Side-chain preferences of a minibinder for phytanoyl-CoA dioxygenase

A phenylalanine on a helix of phytanoyl-CoA dioxygenase marks the site considered here. With a nearby proline and leucine it forms a nonpolar patch, bordered by loops rich in charged residues.

The target sequence is: MNLSSNGIPIPFSPELFGPLRATSTDPLPDPVALRERLRTDGYLYLPGFLDREEVLRLRGRYFSRLPPGFLAPGTSAREGVFSGRVPDGLPEHGVPGHPAHDFVRSETFDRFLDDPRLRKLATDLLDGDARMLPRRILRHFHRGARRASRAHVDFDYMDEGSPDVVTTWIPVGDCPPQSGALVYLEGSHRLPPEAYEPLRDTTDRPDDRRQICHDLEFTARSLRRRWLWTDFAAGDVMVHVPRVIHASLDATTDAMRLSIDTRFVRQSDTPDPRWLRAWSADDGA

The starting design, a 64-residue minibinder that faces the site with three strands, is: SKKKFYRIVSDSEEIIKELYKEYKKILEKLASENPNISYLLKHNGYDDGGKIKYQVLITIEIAD

The predicted pose of the binder on its target:
Amino acid sequence: MNLSSNGIPIPFSPELFGPLRATSTDPLPDPVALRERLRTDGYLYLPGFLDREEVLRLRGRYFSRLPPGFLAPGTSAREGVFSGRVPDGLPEHGVPGHPAHDFVRSETFDRFLDDPRLRKLATDLLDGDARMLPRRILRHFHRGARRASRAHVDFDYMDEGSPDVVTTWIPVGDCPPQSGALVYLEGSHRLPPEAYEPLRDTTDRPDDRRQICHDLEFTARSLRRRWLWTDFAAGDVMVHVPRVIHASLDATTDAMRLSIDTRFVRQSDTPDPRWLRAWSADDGA
Amino acid sequence: SKKKFYRIVSDSEEIIKELYKEYKKILEKLASENPNISYLLKHNGYDDGGKIKYQVLITIEIAD
Repeated sequence: MNLSSNGIPIPFSPELFGPLRATSTDPLPDPVALRERLRTDGYLYLPGFLDREEVLRLRGRYFSRLPPGFLAPGTSAREGVFSGRVPDGLPEHGVPGHPAHDFVRSETFDRFLDDPRLRKLATDLLDGDARMLPRRILRHFHRGARRASRAHVDFDYMDEGSPDVVTTWIPVGDCPPQSGALVYLEGSHRLPPEAYEPLRDTTDRPDDRRQICHDLEFTARSLRRRWLWTDFAAGDVMVHVPRVIHASLDATTDAMRLSIDTRFVRQSDTPDPRWLRAWSADDGA
Repeated sequence: SKKKFYRIVSDSEEIIKELYKEYKKILEKLASENPNISYLLKHNGYDDGGKIKYQVLITIEIAD
């Protein structure tokens, strides 16, 4: 398997990669056990938590909005096969005028995310009535697209509010490593920030210190931890804590990568105000 | 233990390869003379938004 992040190859070996641990979804463990698992691992990997067909319908609805020529001829929208060329005149992803910007504001998107299973899960994990924050991000990558997410912790992007936040990450389609899946640095939520703070001096984006490092092999070896991975399927859900280090791999397959990330806080807690409005690429978060 | 991290970047593969060789010599000597010091050293090219760049990455760890 030839994996890379931001064009930098990563050897696929047992010293650098290990499996994400699944949490049963049929049935889910009770809330105490879920919270203990989340504390121990810094994440929950929930295979099949959502209905696969509902996720694939959402995938098709988004890709149907792309301008002509974006999808490969003779393929369905929900397959999401890249033509190899982005049509001229399309604004940047998440900017007004791009289909993603309208889609995250659509009734279709709202209905999908207004799922009582997601709210109940967040409520159980936060041990209190939870709400989804309005900034819900749709990420779309194709071969040759924008850079993969560098190693980071979510807290660095939401540090002006309550730290009691959980993120849900939802692959909107099948998402094996080569399609640009998330990877999680094993046990990194337990690292004191001082352990990796100097690593930020090695980032390829010195103007944005919220990025820990762009080289995932170097990050893993320097911190003596593995990148945890799986073959994500449509219907899977990840939950993760604000301080777990994670990143994404390059999307190098023809099937395009689509995913949603959302955040939940308790109703009683004050969230970071940058997360209180619908997502836009220029919204300062 | 304490860790220190360094990165050097260049548009020149030749410069980065030479720096890698020099740092390898320095770090091998440092670790051989100091049992409490270990290191990681790598170099590679990568695509930075359509432009190829080259880097040397160094971790130095000093054990308690």

All structures and binding outcomes described here are computational predictions, and none comes from an assay. Each step introduces one or two mutations into the incumbent, the best design so far.

1. F5R replaces a binder ring resting on target P198, L199, F218 and S222, while E61A removes a salt bridge to target R224. Under this variant, interaction with the target is predicted to be strongly disfavoured, and the starting design stays. No reliable pose emerges. Placing a charge on the nonpolar patch is plausibly costly, but the two mutations cannot be judged separately.

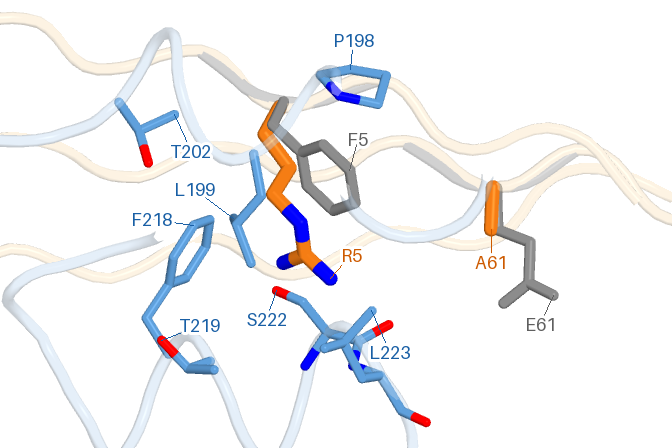
F5R and E61A laid onto the earlier pose, with old side chains gray, new ones orange and target residues, including P198, L199 and F218, blue. Throughout, dashed lines are the polar contacts of just the one model drawn; a bond that most other predictions lack is treated as absent in the text.

2. T59L changes a third-strand threonine that touches target F218 and S222 and hydrogen-bonds to the latter. Taken alone, it is predicted to bind much more tightly than the incumbent, and is carried forward. Leucine keeps both neighbours without the hydrogen bond, suggesting that nonpolar bulk is worth more here. Elsewhere, binder D47 gains a backbone hydrogen bond with target N6, and binder D48 loses its salt bridge to target R147.

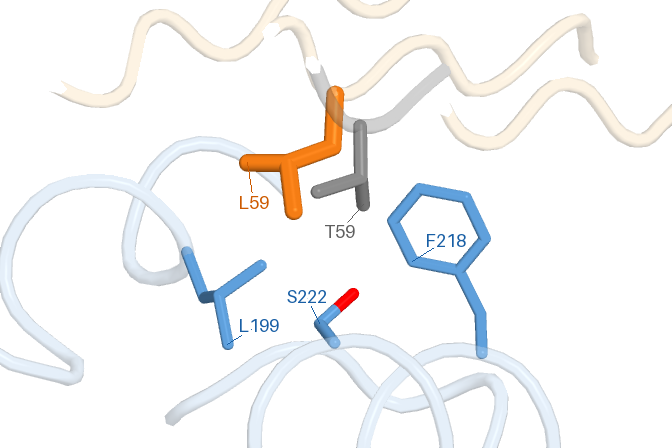
T59L beside target L199, F218 and S222.

3. L40F and N44H alter the second strand, where L40 lies against target F218, R221 and S222, and N44 hydrogen-bonds to target D215. The variant is one to drop: its modelled binding is far worse. F40 trades S222 for target E217, while H44 keeps the hydrogen bond and reaches target I8. Binder K42 leaves F218, and the backbone bond to target N6 disappears. Either larger side chain may disturb the strand's fit.

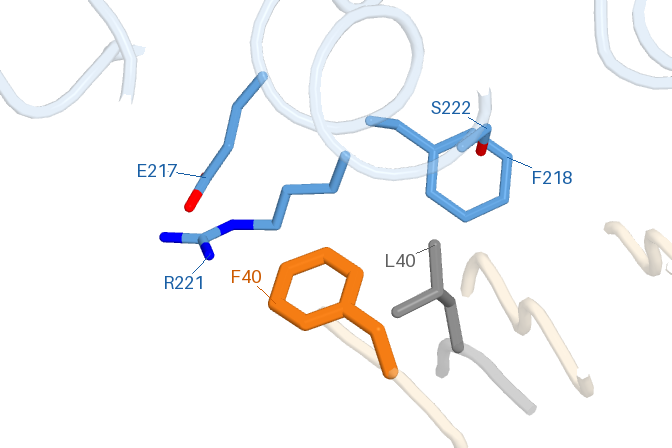
L40F beside target E217, F218, R221 and S222.

4. E61T removes the third-strand glutamate paired with target R224. In silico, affinity declines sharply relative to the incumbent, which is retained. The variant cannot be placed with confidence. Since threonine is short and neutral, the loss suggests that the charge pair matters in this design.

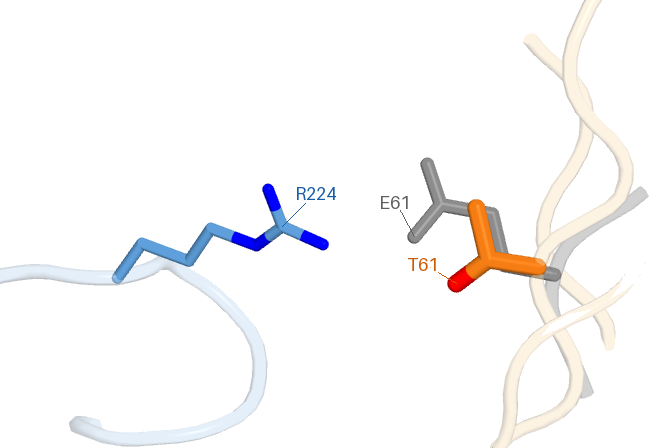
E61T beside target R224.

5. L40I reshapes the leucine on target F218, R221 and S222, and D48E lengthens an acid near the similarly charged target D204. Under this variant, interaction is expected to be essentially unaffected, so the incumbent stands. I40 keeps the same partners, although binder K42 loses contact with F218. E48 forms a salt bridge with target R150 but also lies against D204, so attraction and repulsion may cancel.

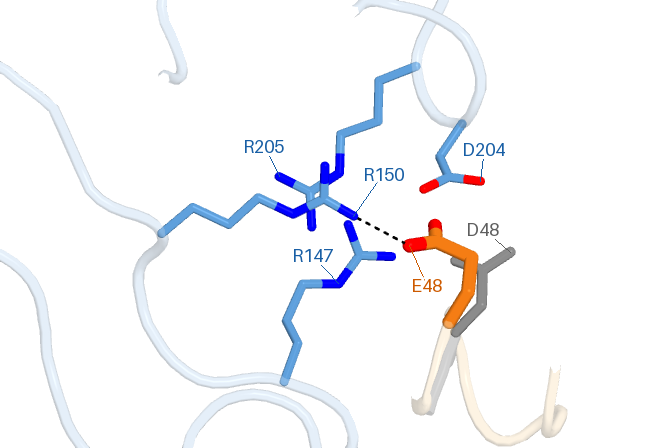
D48E among target R147, R150, D204 and R205.

6. F5W enlarges the ring now sitting on target P198, L199, T202 and F218, while G45I adds a side chain where glycine grazes target G7 and I8. Together they are predicted to bind much less tightly than the incumbent, and are discarded. W5 keeps those partners and adds a hydrogen bond to target S222; I45 remains peripheral. Binder K42 and D47, however, lose their respective contacts with target F218 and N6. Bulk at either position may shift the sheet, but the local contacts do not explain the loss.

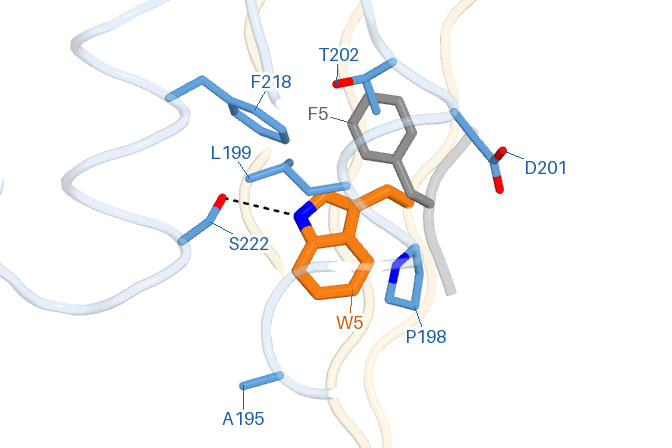
F5W among target P198, L199, T202, F218 and S222.

7. D47P and D48Y replace adjacent second-strand acids. D47 bonds through its backbone to target N6 and touches target R146, while D48 sits near target D204. The variant is a keeper, with better predicted binding. P47 now rests on target G7, and Y48 on D204. Relief of charge repulsion is a reasonable explanation, though proline's rigidity could also contribute.

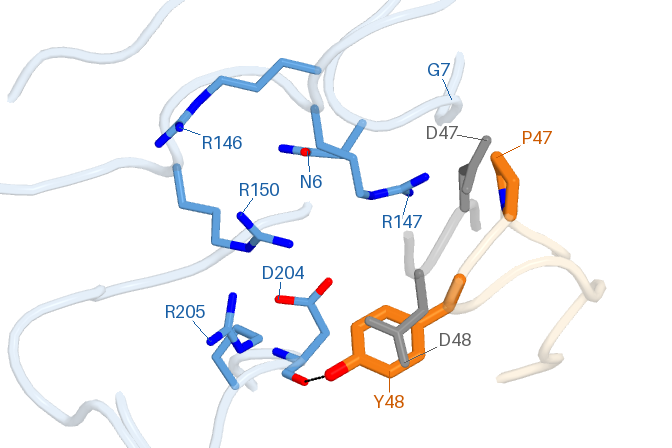
D47P and D48Y near target N6, G7, R146 and D204.

8. Y48H substitutes a smaller ring for the tyrosine lying on target D204. Computed affinity is on par with the incumbent, and tyrosine stays. Histidine only brushes D204, which suggests that close packing at this position contributes little.

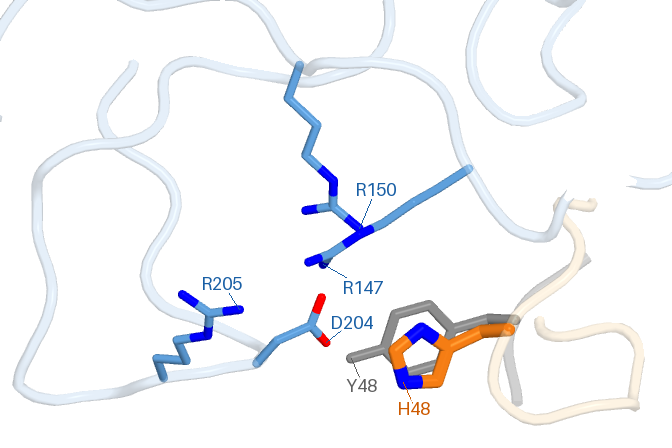
Y48H among target R147, R150, D204 and R205.

9. R7K changes a first-strand arginine loosely touching target D201, T203, D204 and H214, and L57H changes a third-strand leucine seated on target D215 and F218. Under this variant, modelled interaction is strongly disfavoured, and the pair is rejected. K7 forms a salt bridge with D201, and H57 keeps the leucine's neighbours. A polar ring may suit F218 poorly, although this step isolates neither mutation.

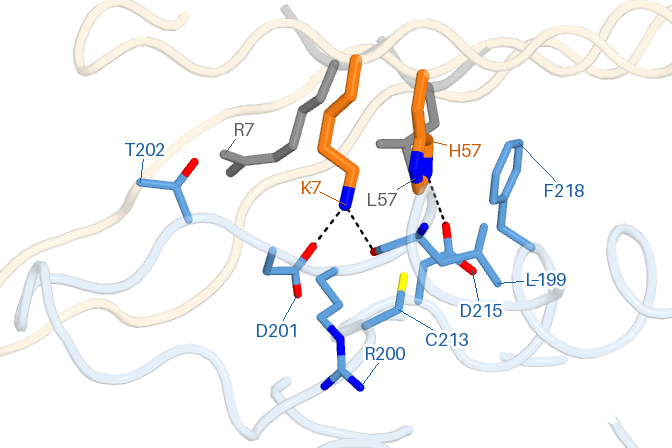
R7K and L57H with target D201, D215 and F218.

10. L57K puts a charge in place of that same leucine over target D215 and F218. Taken alone, it is expected to bind far less tightly than the incumbent, so leucine remains. No dependable pose is found. Lysine could in principle pair with D215, but nonpolar cover for F218 appears to matter more, a reading consistent with step 9.

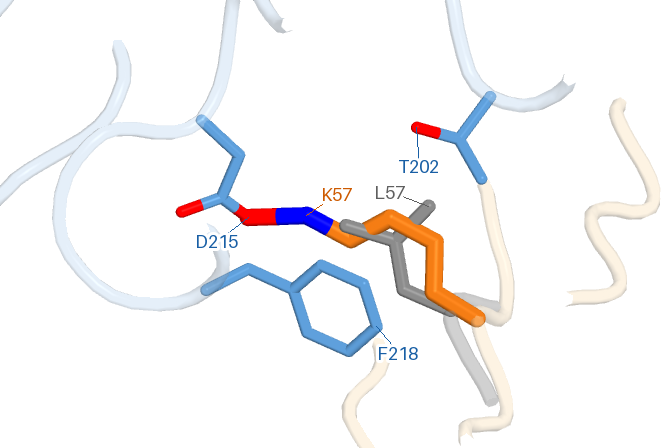
L57K beside target T202, D215 and F218.

11. R7Y replaces the arginine skimming the target loop around D201, and K42R replaces a lysine that lies on target D215 and F218 and forms salt bridges with D215 and E217. This variant is dropped, as its predicted binding is far worse. The binder shifts, bringing Y7 against target R221, with a hydrogen bond to its backbone, and R42 onto target L199 and F218. Losing the salt bridges probably hurts, but either mutation could drive the move.

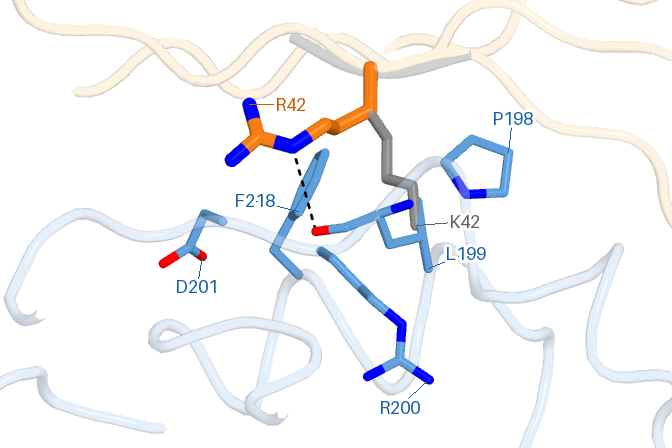
K42R near target L199, D201 and F218, with the old binder laid onto the new pose.

12. K3I and R7K alter the first strand, where K3 hydrogen-bonds to the backbone of target S222 and R7 lightly touches target D201, T203, D204 and H214. In silico, affinity improves over the incumbent, and both mutations are kept. In a shifted pose, I3 lies against target R224, while K7 rests on target L199, bonds to its backbone and pairs with D201. Binder S1 gains hydrogen bonds to R224 as binder E61 loses its salt bridge. Binder Y46 exchanges target I8 for D201, and binder L40 leaves target R221. The new contacts apparently outweigh those lost, though neither mutation can take sole credit.

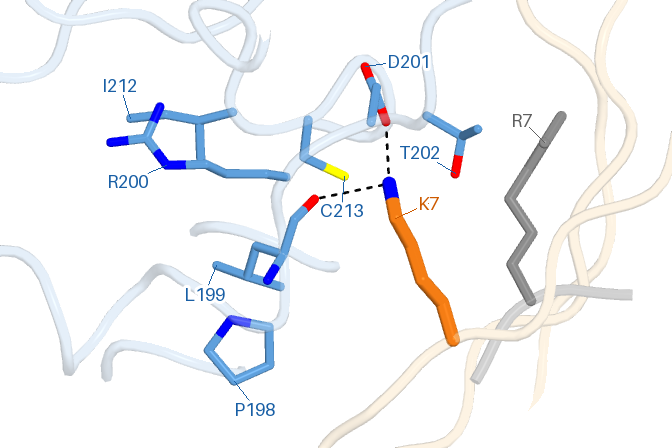
R7K among target L199, R200, D201 and T202.

13. Y46G removes a second-strand tyrosine that lies on target D201 and H214 and hydrogen-bonds to the backbone of target T202. Under this variant, interaction is predicted to be strongly disfavoured, and the incumbent holds. Glycine makes no stable contact, and binder Y48 takes up D201 and H214 without making good the loss. Both the missing ring and a more flexible strand may contribute.

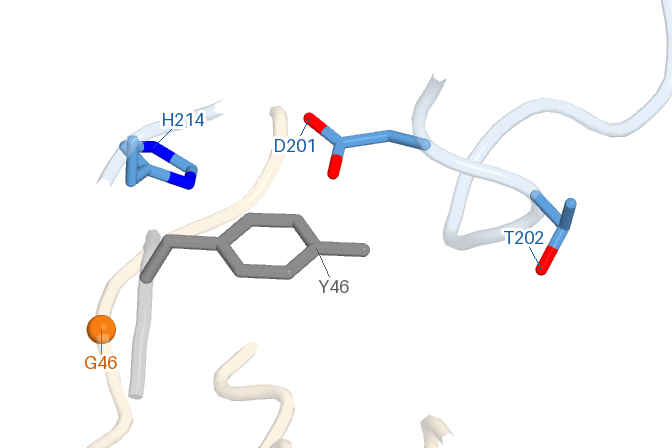
Y46G beside target D201, T202 and H214.

14. P47L replaces a proline that now only grazes target H214. Taken alone, it may well bind as tightly as the incumbent, according to the prediction, and proline is retained. Leucine's contact is just as marginal, suggesting a tolerant position.

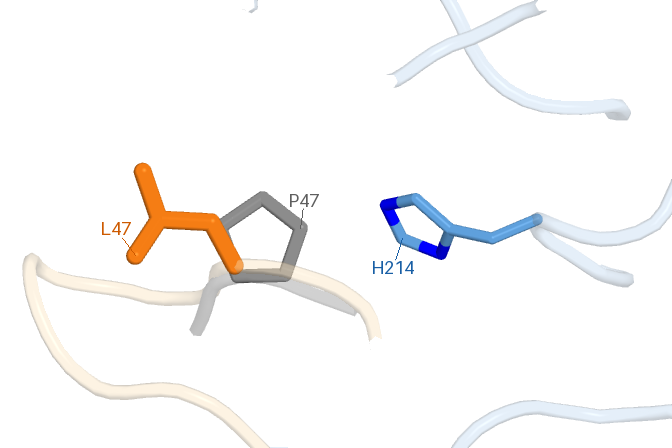
P47L beside target H214.

15. K7I removes the lysine engaging target L199 and D201, and Y48E puts an acid where tyrosine rests on target T203 and D204. The variant is one to drop, with far worse computed binding. It yields no trustworthy pose. Removing a positive charge and adding a negative one could each be costly beside these target aspartates.

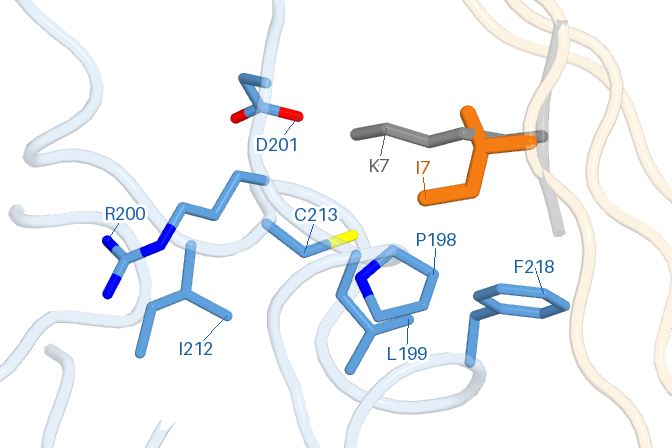
K7I laid onto the earlier pose, near target L199, R200 and D201.

The best design overall is that of step 12. It carries K3I, R7K, D47P, D48Y and T59L, has a confidently modelled interface, and is predicted to bind far better than the starting design.

Its sequence is: SKIKFYKIVSDSEEIIKELYKEYKKILEKLASENPNISYLLKHNGYPYGGKIKYQVLILIEIAD

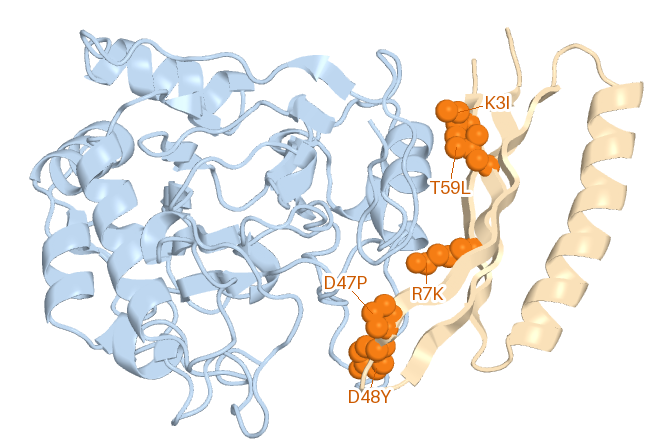
The final complex, with the target pale blue, the binder pale orange and side chains that differ from the start as orange spheres.

The predictions favour a nonpolar centre, with binder F5, L57 and L59 covering target F218. The clearest evidence is for leucine over threonine at 59 and over lysine at 57. Around this centre, they favour tyrosine at binder position 46, against target D201 and H214, and polar partners for the target's acids: binder K7 for D201, K42 for D215 and E217, and N44 for D215. Binder K51 and K53 also pair with target D204, although neither is tested. Target R224 appears to need a partner, whether E61 in the earlier pose or S1 and I3 in the final one.

Binder positions 47 and 48 tolerate some variation. The predictions disfavour charge over the nonpolar patch and loss of the Y46 ring. Less certainly, because these mutations come in pairs, they also disfavour larger side chains at binder positions 5, 40, 42, 44 and 45, and a more negative surface facing the target's acidic loop.